Fitting a minibinder to an archaeal histone-domain protein

One aspartate stands apart from the rest of this binding site. It sits in a loop, while everything else the binder touches is helical, a stretch of leucines and valines mixed with polar and charged side chains. The target is an archaeal protein annotated as a transcription factor CBF/NF-Y/archaeal histone domain-containing protein, and the binder is an 80-residue helical minibinder.

The target sequence is: MVEVPEDTEVEDLPFTHARIKRMIREKADEGQYVRSNVYYGLNLLLGEIAEEIIDNMMETDAAYVEKHHLDHAARKYEKVENIIQEKERVSRKLEALSADVQKLSREVQQSDH

The starting binder is: SAAARRLLRTARGLQFLLQTALRILRESEAPAAFEMAIAIVDIFERGGFDYEGIYRRYRAELIRHFPEERPAIEAFEAAQ

This is the structural model for those sequences.
């Protein structure tokens, strides 16, 4: 649970306040009222989540941080449909690696003769 | 050559582990199957041409997520 300090300023928020507010307002029915600490609270919560993902993503030894580092670090927040697509993507990567290893085996056998 | 035979043994081991991982990913609904597969892809991408290092890390990662696979891995290694 993220706390919203009473003296929170819009400029201190991790994300643009107006963008978060618009996202919430677009989902609100007529007659629904949203307290200001909800707008600030979601903003701050998303900031904590972003920092967690960034910390995980940056643990690689690679010289470049690539999209797949982000995908791995953020996977627990993905929708079920995205998880199925990612599982299919990872399966295809494993199949390609298997083919590469098989090719390596054949090349080593040929050169050993 | 002894180096070529060692590399061939490692490549065959990697092939066995990759086929084991693909089977697990296809058959298991556990989140651990997905986590294992992602970790394995990362090990290959970081490993360069250190195939023996890749094999060692891959083996450890597969057993960490699925310790019940250890006997089959050990049987394969013994037969090799």
């Amino acid at each position: 649970m993220v706390e919203v300090p009473e003296d929170t300023e819009v400029e201190d928020l991790p994300f643009t306040h107006a963008r978060i507010k618009r996202m919430i307002r677009e989902k609100a029915d007529e007659g629904q009222y949203v307290r200001s600490n909800v707008y600030y609270g979601l903003n701050l919560l998303l900031g904590e989540i972003a920092e967690e993902i960034i910390d995980n993503m940056m643990e690689t030894d690679a010289a470049y941080v690539e999209k797949h580092h982000l995908d791995h670090a953020a996977r627990k927040y993905e929708k079920v449909e995205n998880i199925i697509q990612e599982k299919e993507r990872v399966s295809r990567k494993l199949e390609a690696l298997s083919a590469d290893v098989q090719k390596l085996s054949r090349e080593v056998q040929q050169s050993d003769h | 050559s002894a180096a070529a035979r060692r590399l061939l043994r490692t490549a065959r081991g990697l092939q066995f582990l990759l086929q084991t991982a693909l089977r697990i990913l296809r058959e298991s609904e556990a989140p651990a199957a997905f986590e294992m597969a992602i970790a394995i892809v990362d090990i290959f991408e970081r490993g360069g041409f250190d195939y023996e290092g890749i094999y060692r890390r891959y083996r450890a990662e597969l057993i960490r997520h699925f310790p019940e696979e250890r006997p089959a891995i050990e049987a394969f290694e013994a037969a090799q």

Every structure and every effect on binding described here is a computational prediction, with nothing measured. A script picks the substitutions, and each mutant is compared with the parent sequence, meaning the best design up to that point. Substitutions always refer to the binder.

In the starting complex, the binder's first helix lies along the target, running from that loop aspartate, D112, to the target's K87. Its second helix meets target residues including E86, K93 and L97, and its third touches the target's L104.

The model suggests that S1Y leaves affinity for the target lower than before. The serine at the binder's tip makes a backbone hydrogen bond to the target's D112, whereas the tyrosine cannot be placed with any certainty. A bulky ring may unsettle this end of the chain, though an uncertain structure makes that a guess. S1 stays.

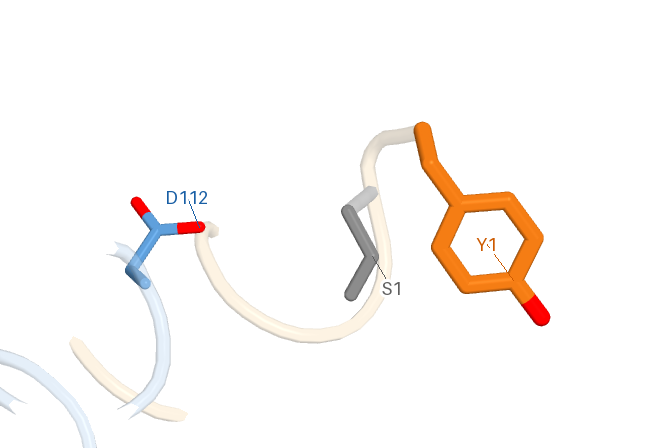
S1Y beside the target's D112, with the old side chain in gray, the new one in orange and target residues in blue. Throughout, dashed lines are the polar contacts of just the one model drawn; only those that persist from model to model count as bonds in the text.

With A11L on the binder, predicted affinity rises relative to the parent sequence. Alanine at this point on the first helix only grazes the target's V101, L104 and S105, while leucine settles against all of them. The longer side chain probably fills a gap and shields nonpolar surface from water, which seems to outweigh a looser contact between the binder's L14 and the target's V101. A11L is carried forward.

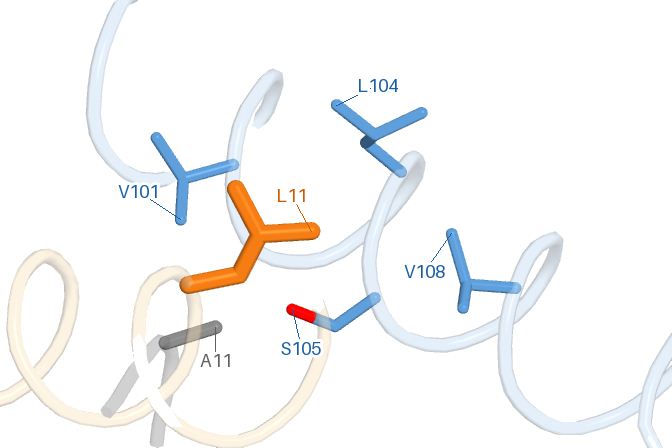
A11L with the target's V101, L104, S105 and V108.

L14F is predicted to be affinity-reducing. In the parent sequence, this first-helix leucine now only brushes the target's V101. Phenylalanine makes fuller contact, but the binder's L18, a turn along, loses its own hold on that valine. The rigid ring may be gaining its place at a neighbor's expense, and the parent sequence keeps L14.

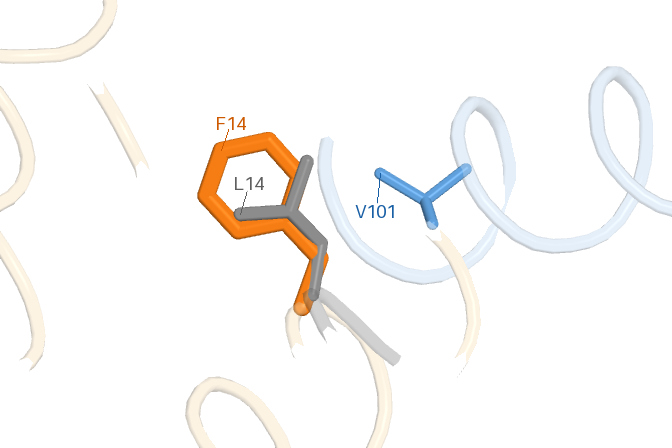
L14F next to the target's V101.

Let's talk about F34D, which is expected to hurt binding. From the second helix, phenylalanine lies against the target's E86, K87 and V90, while aspartate scarcely reaches K87. An acid near a lysine can look attractive, but lysine and glutamate also have hydrocarbon stems that make good packing surfaces. Aspartate is probably too short and polar to cover them, and its charge may be unwelcome beside E86. The substitution is dropped.

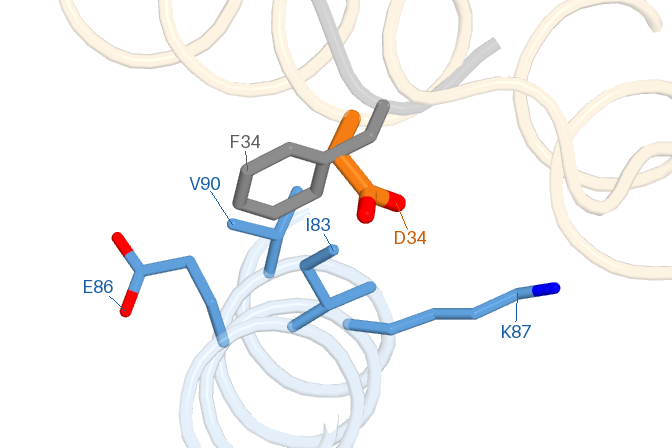
F34D with the target's I83, E86, K87 and V90.

In silico, the L22A mutant's affinity declines relative to the parent sequence. Leucine reaches from the first helix to the target's L94 and E95, and alanine retains only a glancing touch on L94. The binder's Q19 also loses its hydrogen bond to the target's S98, and the binder's V41 comes away from L94. L22 appears to support the surrounding fit as well as making its own contacts, and it is retained.

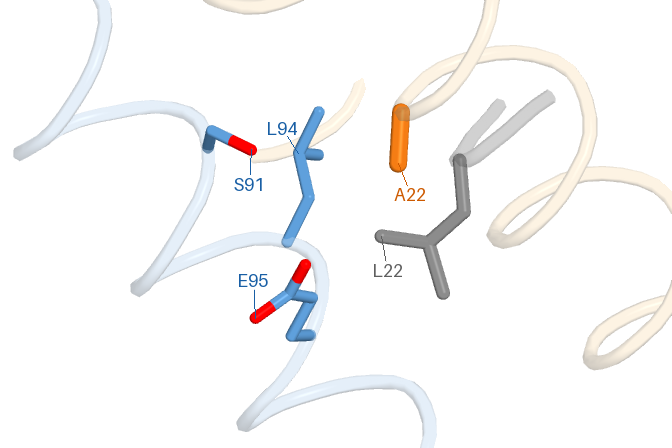
L22A with the target's S91, L94 and E95.

Against the parent sequence, Q15Y ties on predicted affinity. The first-helix glutamine forms a hydrogen bond to the target's S98. Tyrosine gives that up and rests against the target's S98 and Q102 instead. The added packing plausibly offsets the lost polar interaction. A tie leaves the parent sequence unchanged, so Q15 remains.

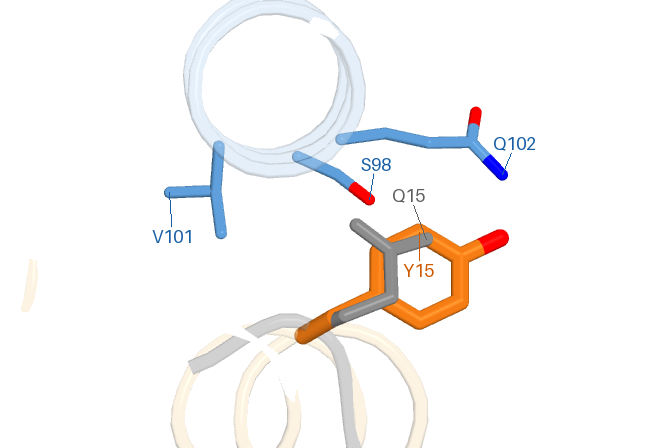
Q15Y with the target's S98, V101 and Q102.

The model suggests that A4R leaves affinity where it was. Near the start of the first helix, alanine simply sits against the target's D112. Arginine forms a salt bridge with it, leans on the target's Q109 and makes hydrogen bonds to the backbone of V108 and Q109, while the binder's S1 loses its bond to D112. Exposed polar interactions compete with water, and pinning down a flexible arginine has a cost, which may explain the lack of a net gain. A4 stays.

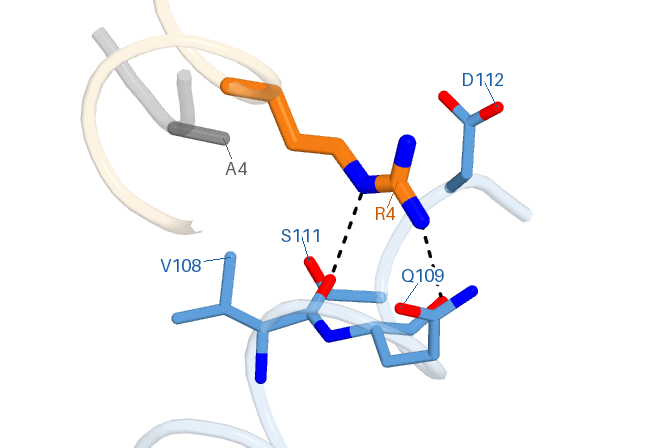
A4R with the target's V108, Q109, S111 and D112.

With L11M on the binder, computed affinity falls below that of the parent sequence. Methionine preserves leucine's contacts with the target's V101 and L104 but lets go of S105. Farther along, the binder's L18 slips off the target's V101, and its V41 off the target's L94. Both alanine and methionine trail leucine here, suggesting that the site rewards a branched shape as well as nonpolar bulk. L11 is kept.

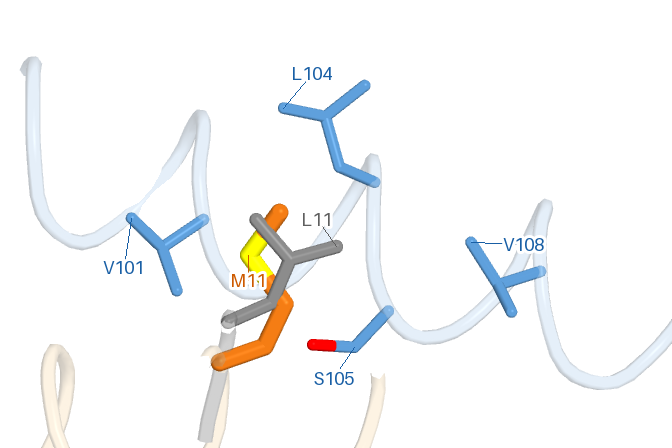
L11M with the target's V101, L104, S105 and V108.

A2R is predicted to be affinity-neutral. Neither alanine nor arginine makes a lasting contact with the target from this spot at the beginning of the first helix. The added positive charge apparently finds no partner across the interface, and the substitution is not adopted.

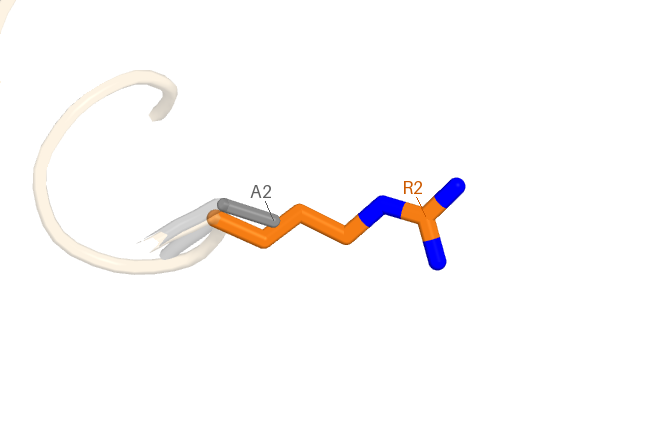
A2R on the binder, with no target residue near enough to draw.

Consider L7F, which is expected to make no real difference to binding. Leucine on the first helix rests on the target's V108, and phenylalanine does the same. The ring reaches nothing new, so either hydrophobic side chain seems sufficient to cover the valine. The parent sequence keeps L7.

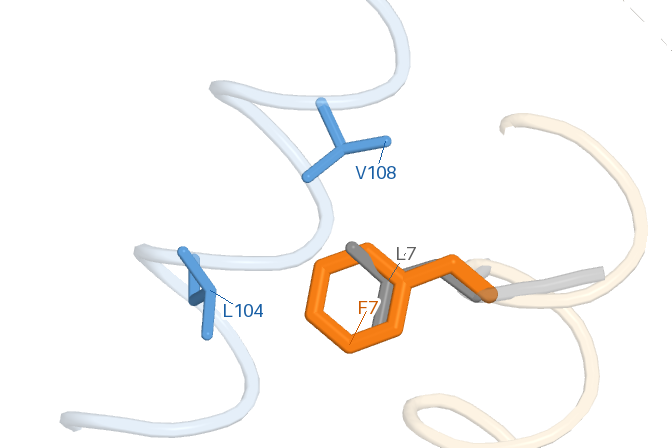
L7F with the target's L104 and V108.

In silico, the F34L mutant's affinity improves over the parent sequence. Leucine covers the same target residues as phenylalanine, E86, K87 and V90, and the salt bridge from the binder's E45 to the target's K93 disappears. Those contacts alone do not explain a gain. Taken with the aspartate mutant, the result suggests that this second-helix position needs a nonpolar side chain and that leucine may fit more comfortably than a flat ring. F34L joins A11L in the parent sequence.

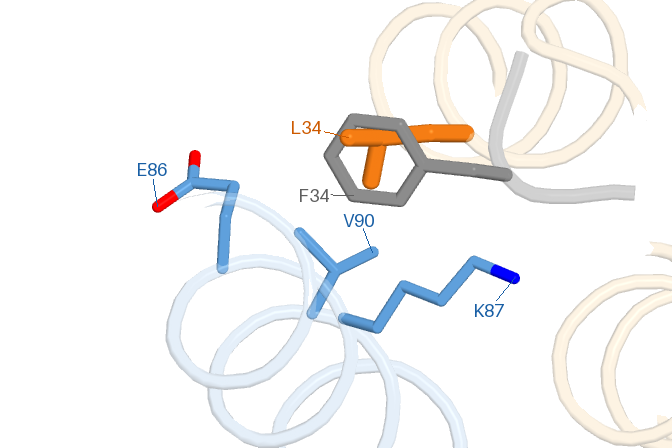
F34L with the target's E86, K87 and V90.

Against the parent sequence, Y58S wins on predicted affinity. This position lies on the third helix, and neither tyrosine nor serine engages the target in a sustained way. The differences appear elsewhere: the binder's L14 closes on the target's V101 again, and the salt bridge from its E45 to the target's K93 returns. Removing a large side chain may let the binder's helices settle differently, although the contacts do not reveal how. Y58S is carried forward.

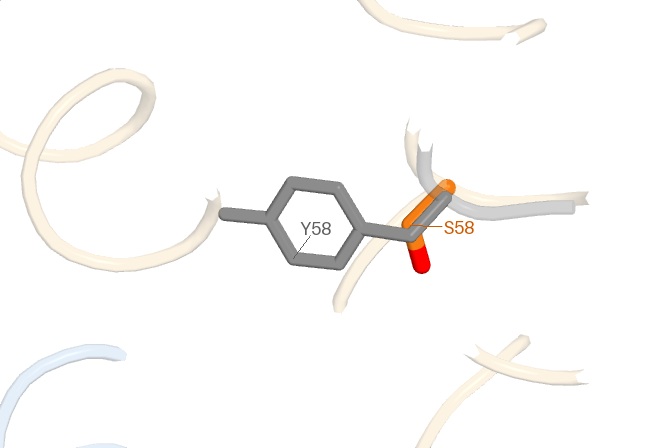
Y58S on the binder, with no target residue within drawing range.

The model suggests that L14M leaves affinity about the same. Leucine and methionine both lie against the target's V101, and the mutant adds a contact between the binder's A21 and the target's L94. A flexible chain may be easier to accommodate here than phenylalanine, though that ring was tried in a different parent sequence. L14 remains.

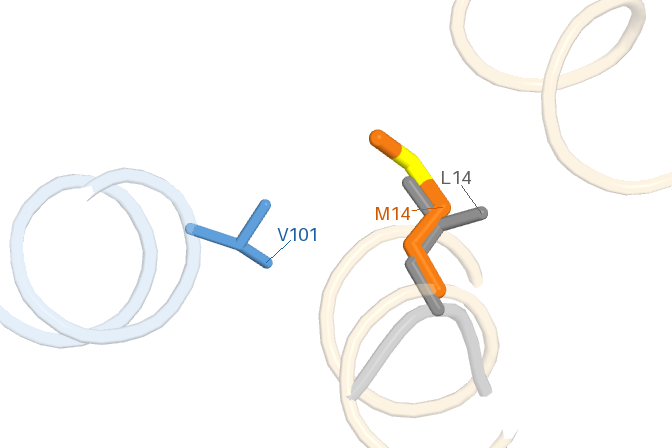
L14M next to the target's V101.

With Q15L on the binder, modelled affinity matches the parent sequence. Glutamine both touches and hydrogen-bonds to the target's S98, while leucine lies across the target's S98 and Q102 and cannot form that bond. The binder's Q19 loses its bond to S98 too. As with tyrosine, packing seems able to stand in for hydrogen bonding at this position. Q15 is retained.

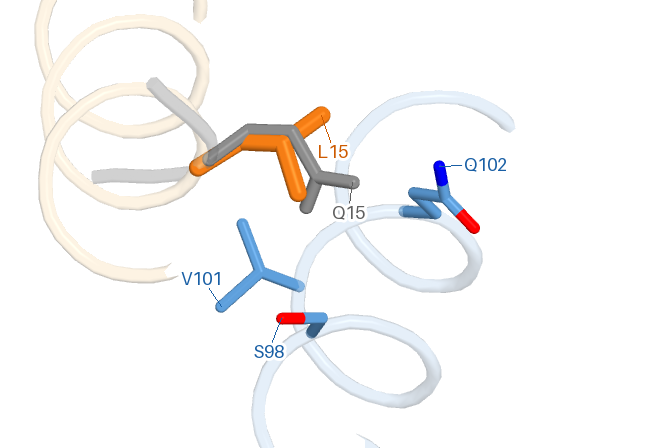
Q15L with the target's S98, V101 and Q102.

The prediction for A32E is affinity-neutral. Although it sits on the second helix close to the binder's L34, this position has no persistent contact with the target as either alanine or glutamate. The new charge probably just faces water, and the parent sequence is unchanged.

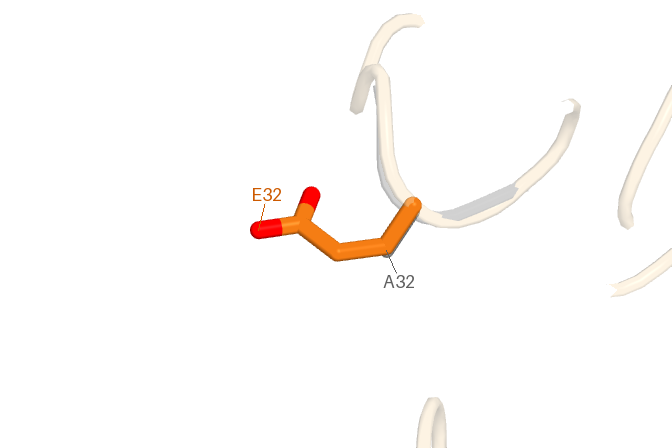
A32E on the binder, with no target residue close enough to show.

Let's talk about L18W, which is expected to hurt binding severely. Leucine sits in the heart of the first helix's binding face, against the target's L97 and S98. Tryptophan keeps those contacts and spreads to the target's L94 and V101. Meanwhile the binder's L14 loses contact with V101, and its Q15 picks up the target's Q102. The likely problem is crowding, since an oversized ring can touch more residues while preventing the helices from seating properly. L18 stays.

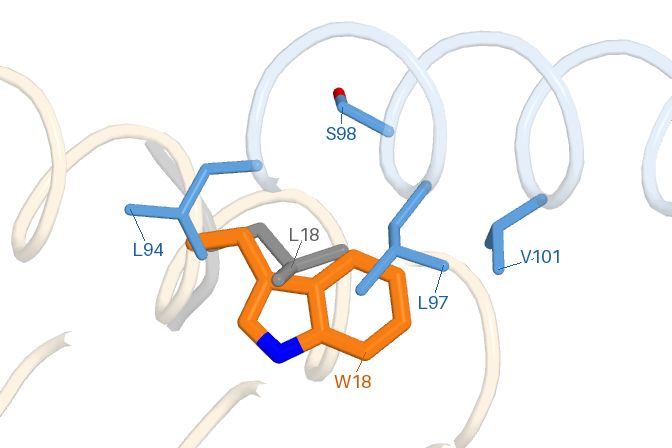
L18W with the target's L94, L97, S98 and V101.

In silico, the L8Y mutant's affinity is on par with the parent sequence. This first-helix leucine meets the target's S105, V108 and Q109. Tyrosine holds on to the polar S105 and Q109 but loses V108. The partly polar surroundings may suit either side chain about equally, and L8 is kept.

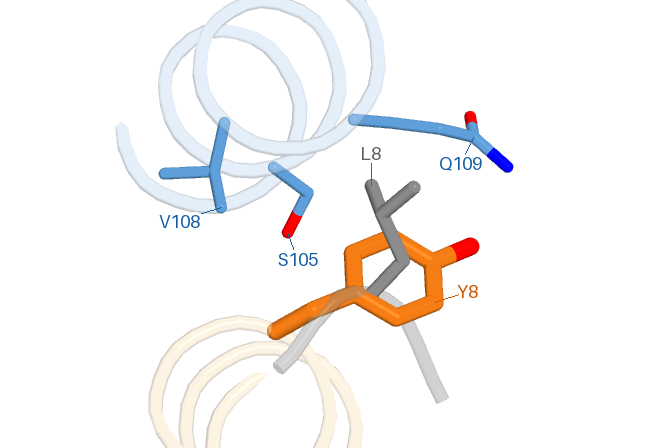
L8Y with the target's S105, V108 and Q109.

Against the parent sequence, A4I ties on computed affinity. Isoleucine rests against the target's D112 just as alanine does. Extra hydrocarbon presumably has little to gain beside a charged loop residue, and with arginine also neutral, this position looks tolerant. A4 remains.

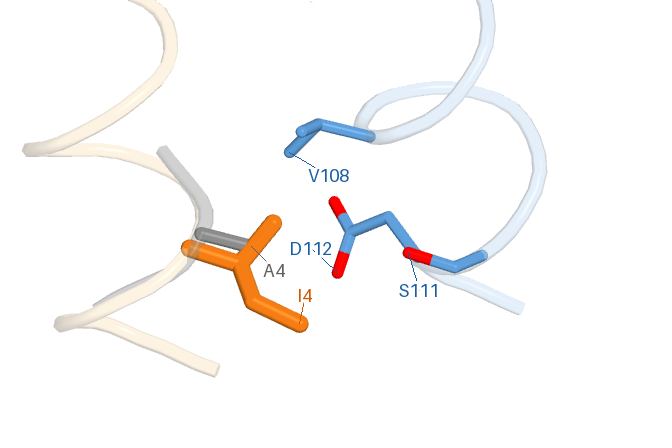
A4I with the target's V108, S111 and D112.

The best design of the series is A11L+F34L+Y58S. It ranks far above the starting binder in predicted binding, and its interface is modelled with confidence.

Its sequence is: SAAARRLLRTLRGLQFLLQTALRILRESEAPAALEMAIAIVDIFERGGFDYEGIYRRSRAELIRHFPEERPAIEAFEAAQ

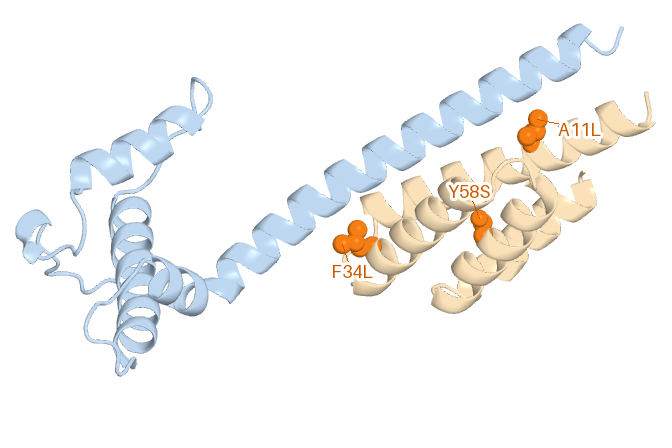
The whole final complex, with the target in pale blue, the binder in pale orange and the side chains that differ from the start as orange spheres.

What the predictions favor for this target is a continuous strip of medium-sized nonpolar side chains laid along its V90, L94, L97, V101, L104 and V108. The clearest evidence is for leucine at binder positions 11, 18, 22 and 34. L11 fills the space by the target's V101, L104 and S105, L18 fits against L97 and S98, L22 covers L94 and its neighbors, and L34 lies over E86, K87 and V90. The binder's L7, L8 and L14 extend the strip, and accept phenylalanine, tyrosine and methionine respectively. Its L25, I38, V41, F44 and Y51 also contact the target, though no mutant tests them.

Polar interactions border the strip, with the binder's Q15 and Q19 bonding to the target's S98, and its R26 and E45 pairing with the target's E95 and K93. The predictions show no preference among the residues tried at binder positions 4 and 15, or at the noncontacting positions 2 and 32. They do favor serine over tyrosine at position 58, apparently through an indirect effect.

The changes to avoid, by the same predictions, are alanine at binder position 11 or 22, methionine at 11, aspartate at 34, tyrosine at 1, phenylalanine at 14 and, above all, tryptophan at 18. On this surface, the predictions favor a side chain that fits its space over one that merely touches more of the target.